# Designing a minibinder against a DUF4145 domain-containing protein

The target was a DUF4145 domain-containing protein from Enterobacteriaceae.

Target sequence: MDNLDHDLDVYFTIMKKYPDASDDIPGDLPELIYRHYVEYILGASSPSMIVMGCRSTLEAVCKDKTGSDGKLVNLINQMAETGVIPEALKQWAHTIRIFGNDAVHDSSKFFSHEEAMEIKNITRQLLEFIYSFPVRIERMRQSKK

Starting binder sequence: MKKKSELEEERELKEALLKFMEEFSKSMEKLKKNKGLPTEKLVKDMKEAQLFFEEWFKEILEE

Folding the sequences together gives this model.
Amino acid sequence: MDNLDHDLDVYFTIMKKYPDASDDIPGDLPELIYRHYVEYILGASSPSMIVMGCRSTLEAVCKDKTGSDGKLVNLINQMAETGVIPEALKQWAHTIRIFGNDAVHDSSKFFSHEEAMEIKNITRQLLEFIYSFPVRIERMRQSKK
Amino acid sequence: MKKKSELEEERELKEALLKFMEEFSKSMEKLKKNKGLPTEKLVKDMKEAQLFFEEWFKEILEE
């Protein structure tokens, strides 16, 4: 595990960071969720804004799927209770919420780019599970008929 | 234009699922390191999520 292996991992991370914007966006998002992702995450100007955008996008997702309003912590729990996400993903969604609160919680906290990209990746994965994979799975099932 | 074959659709789904699992595992490891010491409950919840995705993946591909 020489510098070469590390350099290749960094290289692949850089390549992932700079894909075409359409390639970085989960498929089959509702228009409101798509706008949140593009405007508040991809368009964010700082690591902290990216993290806040992830929380904002998650809140929009919860409202879309539950039809409810209220505190994000309760909306996430409701998504799990109603089966939009499995219980196993509930902690994943709460991680996005908690990271979105960190700057307010610790007035000296500044997110690194790496931290922000990780929260973005988690948010993207949640969107893929909720919106994109169901469409892909249904397409596969129909192709078997 | 030709429609995607059943094999091509299944391959694309499998590739997307494998990428998802790899990124999930990486994210889980980074959260363990970068957010301080996870509680015993948090570690258990993360392992359960990983097992859920592994079973979910298998069920989808066995259809």

All structures and outcomes here were predicted by computation, and none was measured in an assay.

## The two helices around target Phe133 and Phe129

The first candidate carried L17M, in binder helix 1, where Leu17 lay against target Phe133. The substitution was predicted to be beneficial, and this design became the incumbent. Met17 kept the contact, and binder Phe57 now reached Phe133 too. Flexible methionine may have let both helices settle around that ring.

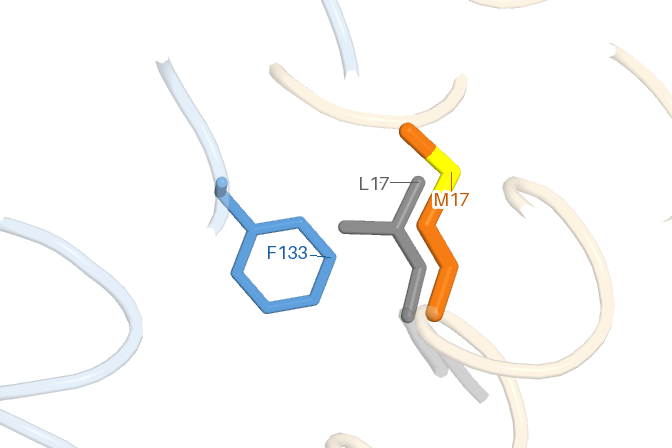
L17M beside target Phe133, with the old side chain gray, the new one orange and target residues blue. The close-ups each come from a single predicted structure, whose polar contacts are dashed; the description keeps to bonds found in a majority of the models.

Next came L42R/F52E/W56F, all in helix 2. Leu42 had grazed target Thr95, Phe52 had rested on Pro86 and Phe129, and Trp56 had covered Phe129, Phe133 and Ile137. The combination was predicted to be deleterious. The binder shifted: Arg42 brushed Gln91, Glu52 touched Pro86 and hydrogen-bonded to the Ala88 backbone, and Phe56 moved toward Gly83 and Pro86, retaining Phe129. Reduced hydrophobic coverage was a plausible cause, though no substitution was isolated.

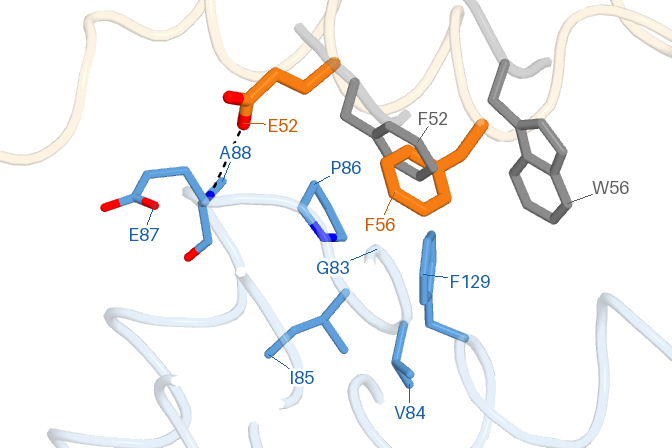
W56F and F52E near target Gly83, Pro86, Ala88 and Phe129, with the old binder laid onto the new pose.

E12A/A16Q/A49H involved both helices. Glu12 had lightly touched target Arg136, Ala16 had sat against Phe133 and Arg136, and Ala49 had skimmed Ala88, Leu89 and Trp92. This set was predicted to be strongly deleterious, and the binder could not be placed reliably. Enlarging two inward-facing alanines may have crowded the interface.

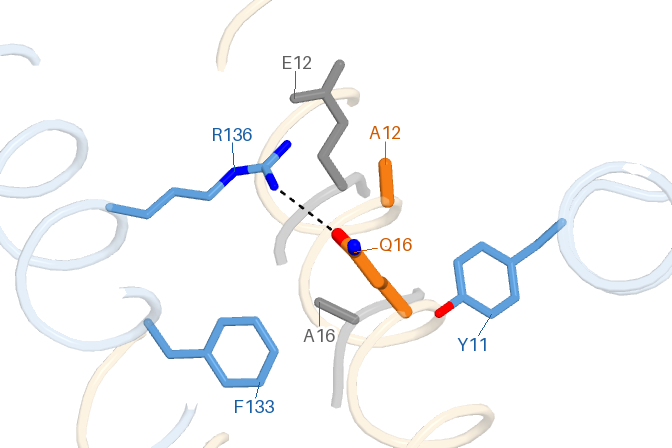
A16Q and E12A with target Tyr11, Phe133 and Arg136.

F52Q on its own replaced the ring resting on target Pro86 and Phe129. The prediction was deleterious. Gln52 found no lasting partner, and across the binder, Phe20 lost its backbone hydrogen bond with target Gln125. A polar amide was probably a poor cover for this nonpolar patch.

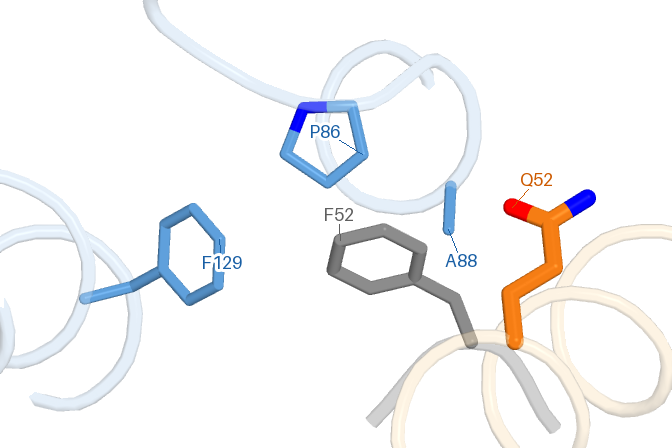
F52Q with target Pro86, Ala88 and Phe129.

## The binder's termini and the hydrophobic center

Early in helix 1, E9I replaced a glutamate lying against target Arg139 and Ser143. It was predicted to be beneficial and joined L17M in the incumbent. Ile9 kept Arg139 and traded Ser143 for Met140. Arginine's hydrocarbon stem and the neighboring methionine likely offered a surface better suited to a nonpolar side chain.

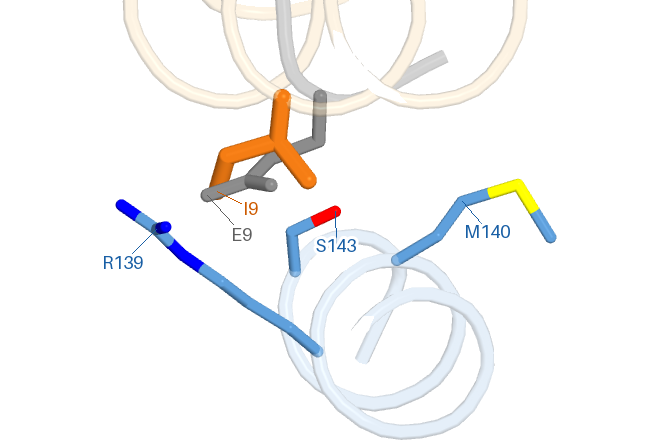
E9I with target Arg139, Met140 and Ser143.

F52Q was then tried in the Ile9 background, where Phe52 still contacted target Pro86 and Phe129. Here it was predicted to be strongly deleterious, leaving no dependable binding arrangement. The gain at position 9 apparently could not compensate for losing the ring.

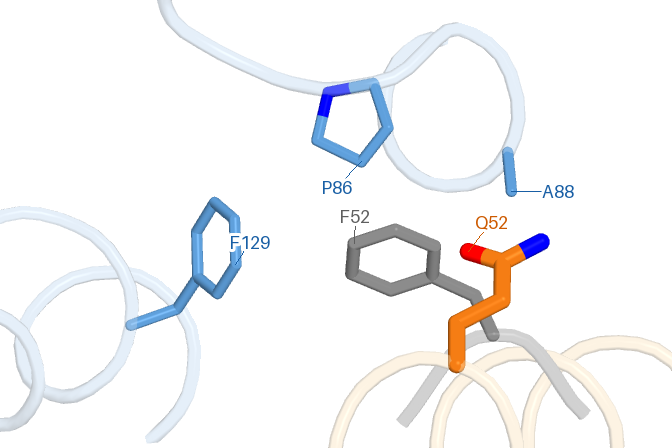
F52Q near target Pro86, Ala88 and Phe129, with the variant laid onto the earlier design's pose.

M17Q/K19E/E63P altered Met17, against target Phe133; Lys19, salt-bridged to Asp23; and the terminal Glu63, which paired with Arg141 and made a backbone hydrogen bond with Lys144. Together they were predicted to be strongly deleterious, and the complex became uncertain. A polar group beside Phe133, a charge reversal beside Asp23 and the loss of the terminal salt bridge could each have contributed.

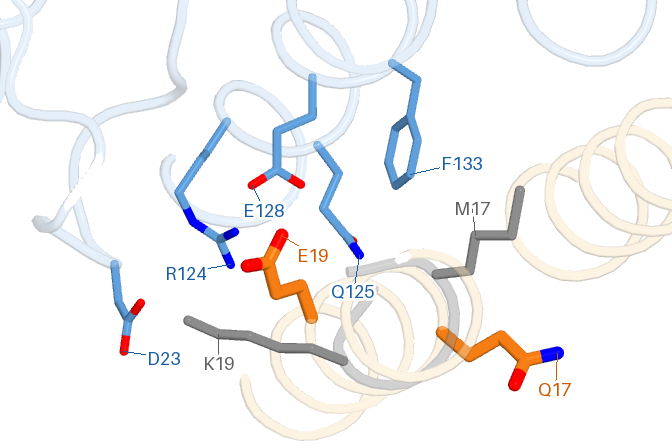
M17Q and K19E near target Asp23, Arg124, Glu128 and Phe133, with the variant laid onto the earlier design's pose.

At the start of helix 1, E6P replaced a residue touching target Ser143 and Lys144. The result was predicted to be neutral, so the incumbent stayed. Pro6 retained only Ser143. Proline is often tolerated in a helix's first turn, and the Lys144 contact here seemed dispensable.

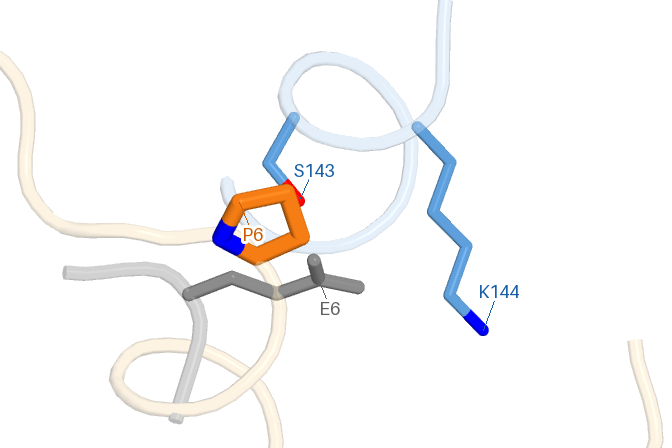
E6P with target Ser143 and Lys144.

## The middle of the interface and the connecting loop

In helix 2, M46V shortened a side chain that only just reached target Trp92. This was predicted to be deleterious. Val46 made no consistent contact with the target. So light a contact hardly explained the result alone; valine's lower helix propensity may also have mattered.

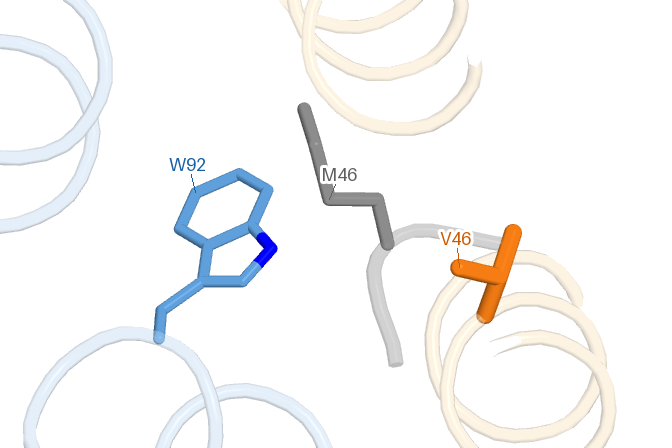
M46V beside target Trp92.

The following candidate combined F20S/L31A/K41Q. Phe20 had lain across target Gln125, Glu128 and Phe133, with a backbone hydrogen bond to Gln125, while Leu31 had touched Glu118 and Lys41 had brushed Gln91. A strongly deleterious effect was predicted, with no trustworthy placement of the binder. Removing the central ring was the likeliest cause, although the other substitutions could have shared in it.

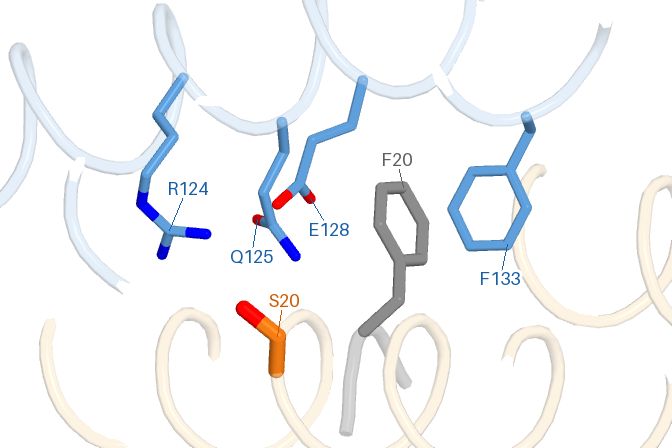
F20S near target Arg124, Gln125, Glu128 and Phe133, with the variant laid onto the earlier design's pose.

E23Q removed a helix 1 charge that paired with target Arg124 but also sat near Glu128. It was predicted to be neutral and was not kept. Gln23 only skimmed Arg124 and Gln125, while binder Glu10 gained a salt bridge to Lys144. Losing an attraction and a repulsion together may have roughly canceled out.

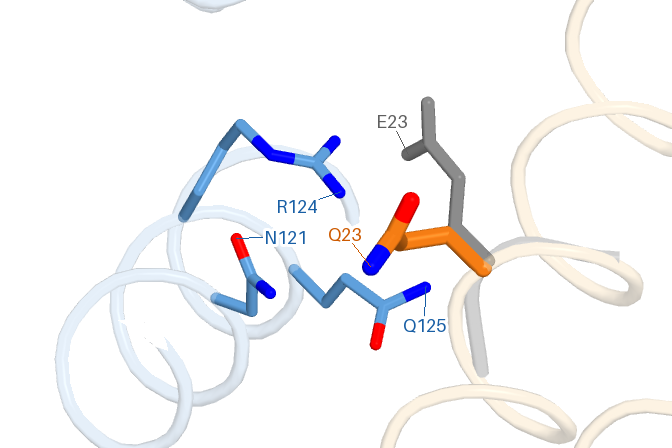
E23Q with target Asn121, Arg124 and Gln125.

In the loop between the helices, L37E replaced a leucine leaning on target Phe99 and Glu115. This too was predicted to be neutral, and Leu37 remained. Glu37 had no steady partner on the target, suggesting that the loop contact contributed little.

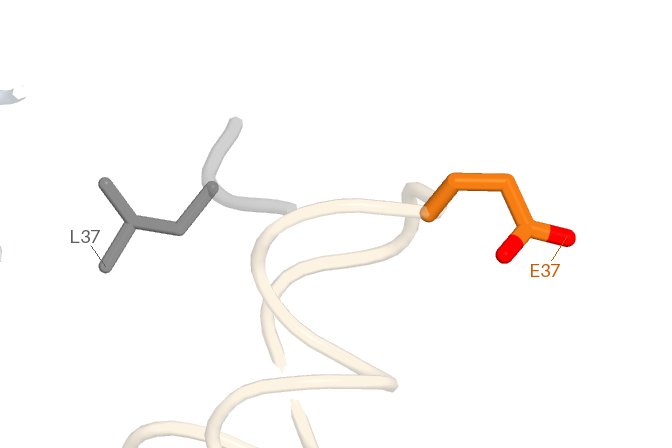
L37E, with the old binder laid onto the new pose and no target residue close enough to be drawn.

A49M lengthened the helix 2 alanine that lightly touched target Ala88 and Leu89. The substitution was predicted to be strongly deleterious. Met49 reached Pro86, Ala88, Leu89 and Phe129, but the binder shifted, separating Ile9 from Arg139, Leu13 from Phe133 and Ala16 from Arg136. The extra bulk probably acted as a wedge, gaining local contacts at the expense of the overall fit.

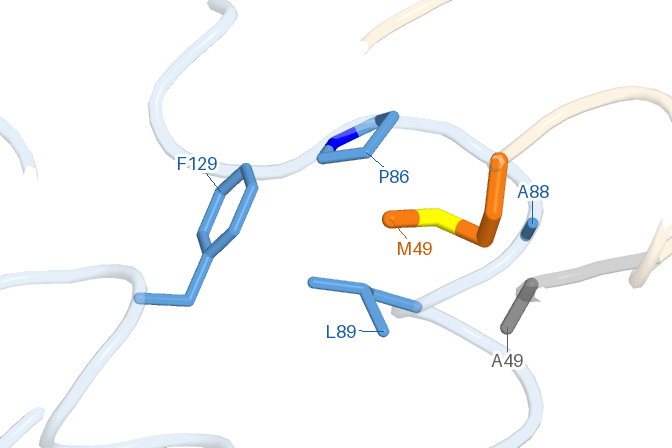
A49M with target Pro86, Ala88, Leu89 and Phe129.

## Helix 2 and the target's aromatic face

Near the end of helix 2, I60M replaced the isoleucine resting against target Ile137. The effect was predicted to be strongly deleterious, and no convincing complex emerged. Isoleucine's compact, branched shape may have mattered, but the contacts did not explain so large a loss.

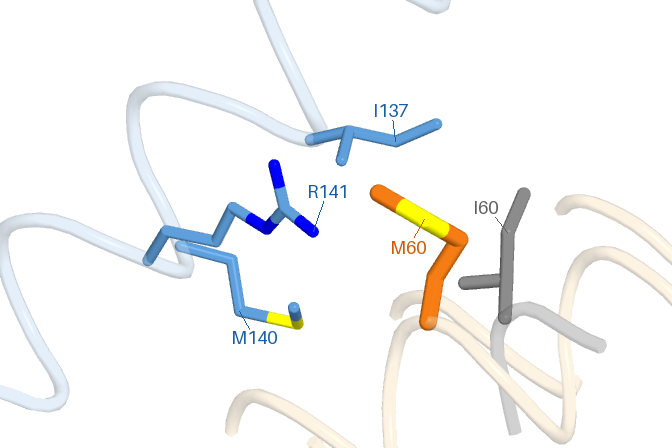
I60M with target Ile137, Met140 and Arg141.

F20Y/L42F/F57L changed the ring lying across target Gln125, Glu128 and Phe133, the leucine on Thr95, and the second ring on Phe133. The trio was predicted to be strongly deleterious, with the binder's position left unresolved. Both binder phenylalanines at Phe133 changed at once, which may have disrupted a close fit, but no single substitution could be blamed.

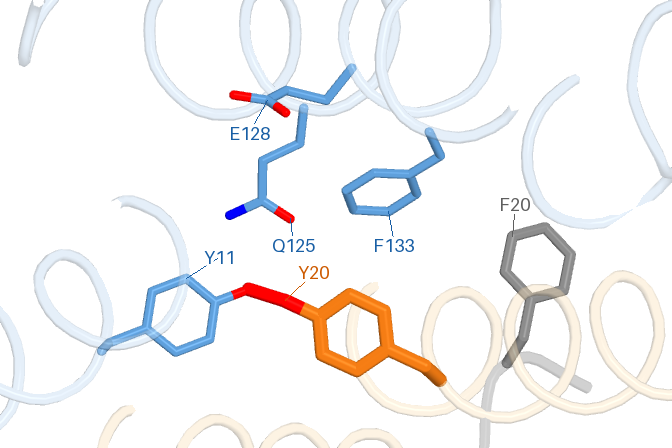
F20Y with target Tyr11, Gln125, Glu128 and Phe133.

In P38F/D45A/W56Y, loop residue Pro38 had had no regular target contact, Asp45 had touched target Gln91, and Trp56 had spanned Phe129, Phe133 and Ile137. This candidate was predicted to be strongly beneficial and became the incumbent. Phe38 still had no steady partner, Ala45 kept Gln91, and Tyr56 kept Phe129 and Ile137 but left Phe133. Binder Leu42 gained Phe99 and Phe52 gained Leu89, although Lys4 came near the like-charged Arg139. Smaller side chains at 45 and 56 may have seated helix 2 more closely, but the credit belonged to the set.

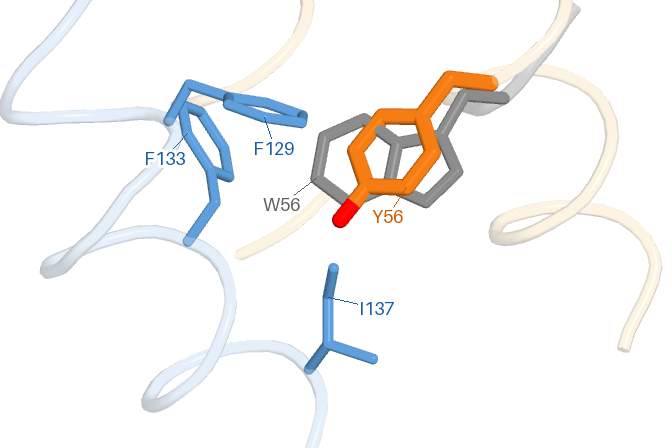
W56Y with target Phe129, Phe133 and Ile137.

A49K replaced the alanine that now lay against target Trp92. It was predicted to be strongly deleterious. Lys49 contacted Ala88, Leu89 and Trp92, while binder Leu37 lost Phe99 and Glu115. As with methionine, the side chain was probably too long, and it also brought a charge into nonpolar surroundings.

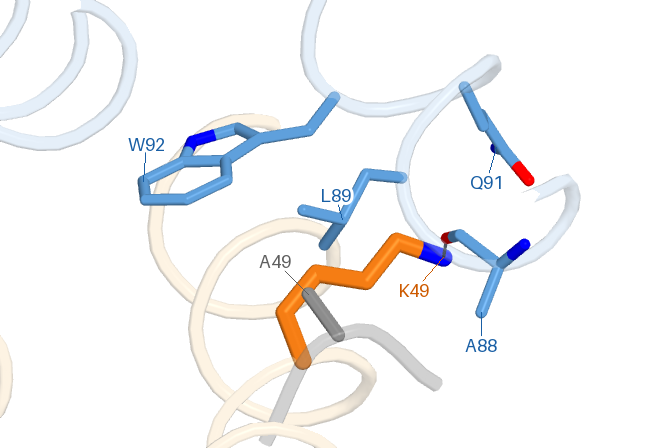
A49K with target Ala88, Leu89, Gln91 and Trp92.

## What the target wants from a binder

The best design carried E9I/L17M/P38F/D45A/W56Y. It was predicted to be a large improvement on the start, with a confidently modelled interface.

Final binder sequence: MKKKSELEIERELKEAMLKFMEEFSKSMEKLKKNKGLFTEKLVKAMKEAQLFFEEYFKEILEE

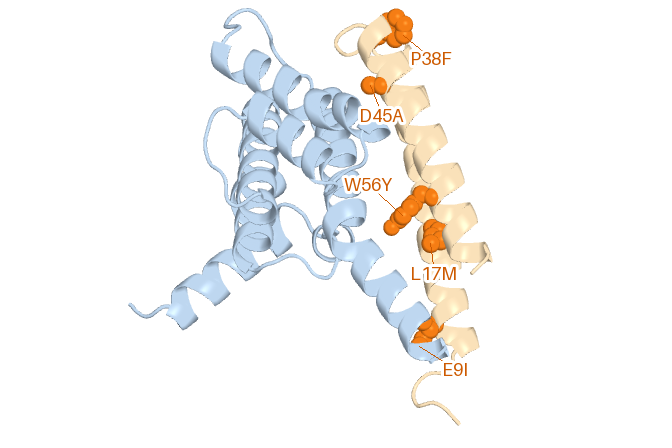
The final complex, with the target pale blue, the binder pale orange and side chains that differ from the start as orange spheres.

The predictions favored a closely fitted hydrophobic face. Binder Leu13, Ala16, Met17, Phe20 and Phe57 surrounded target Phe133. Phe52, Phe53 and Tyr56 covered Phe129, while Phe24, Met46, Ala49 and Phe53 met Trp92. Single substitutions supported isoleucine at 9 for target Met140 and Arg139, methionine at 17 and 46, phenylalanine at 52, and isoleucine at 60 for Ile137. Support for Phe20 and Tyr56 came only from combined substitutions.

Position 49 favored a small side chain, since every candidate that enlarged it fared much worse, even when it made new contacts. The other things to avoid were a polar residue at 52, valine at 46 and methionine at 60. The rim looked more forgiving: positions 6, 23 and 37 each tolerated a change of chemistry, including the loss of a salt bridge. Overall, the predictions favored nonpolar side chains sized to let both helices lie against the target together.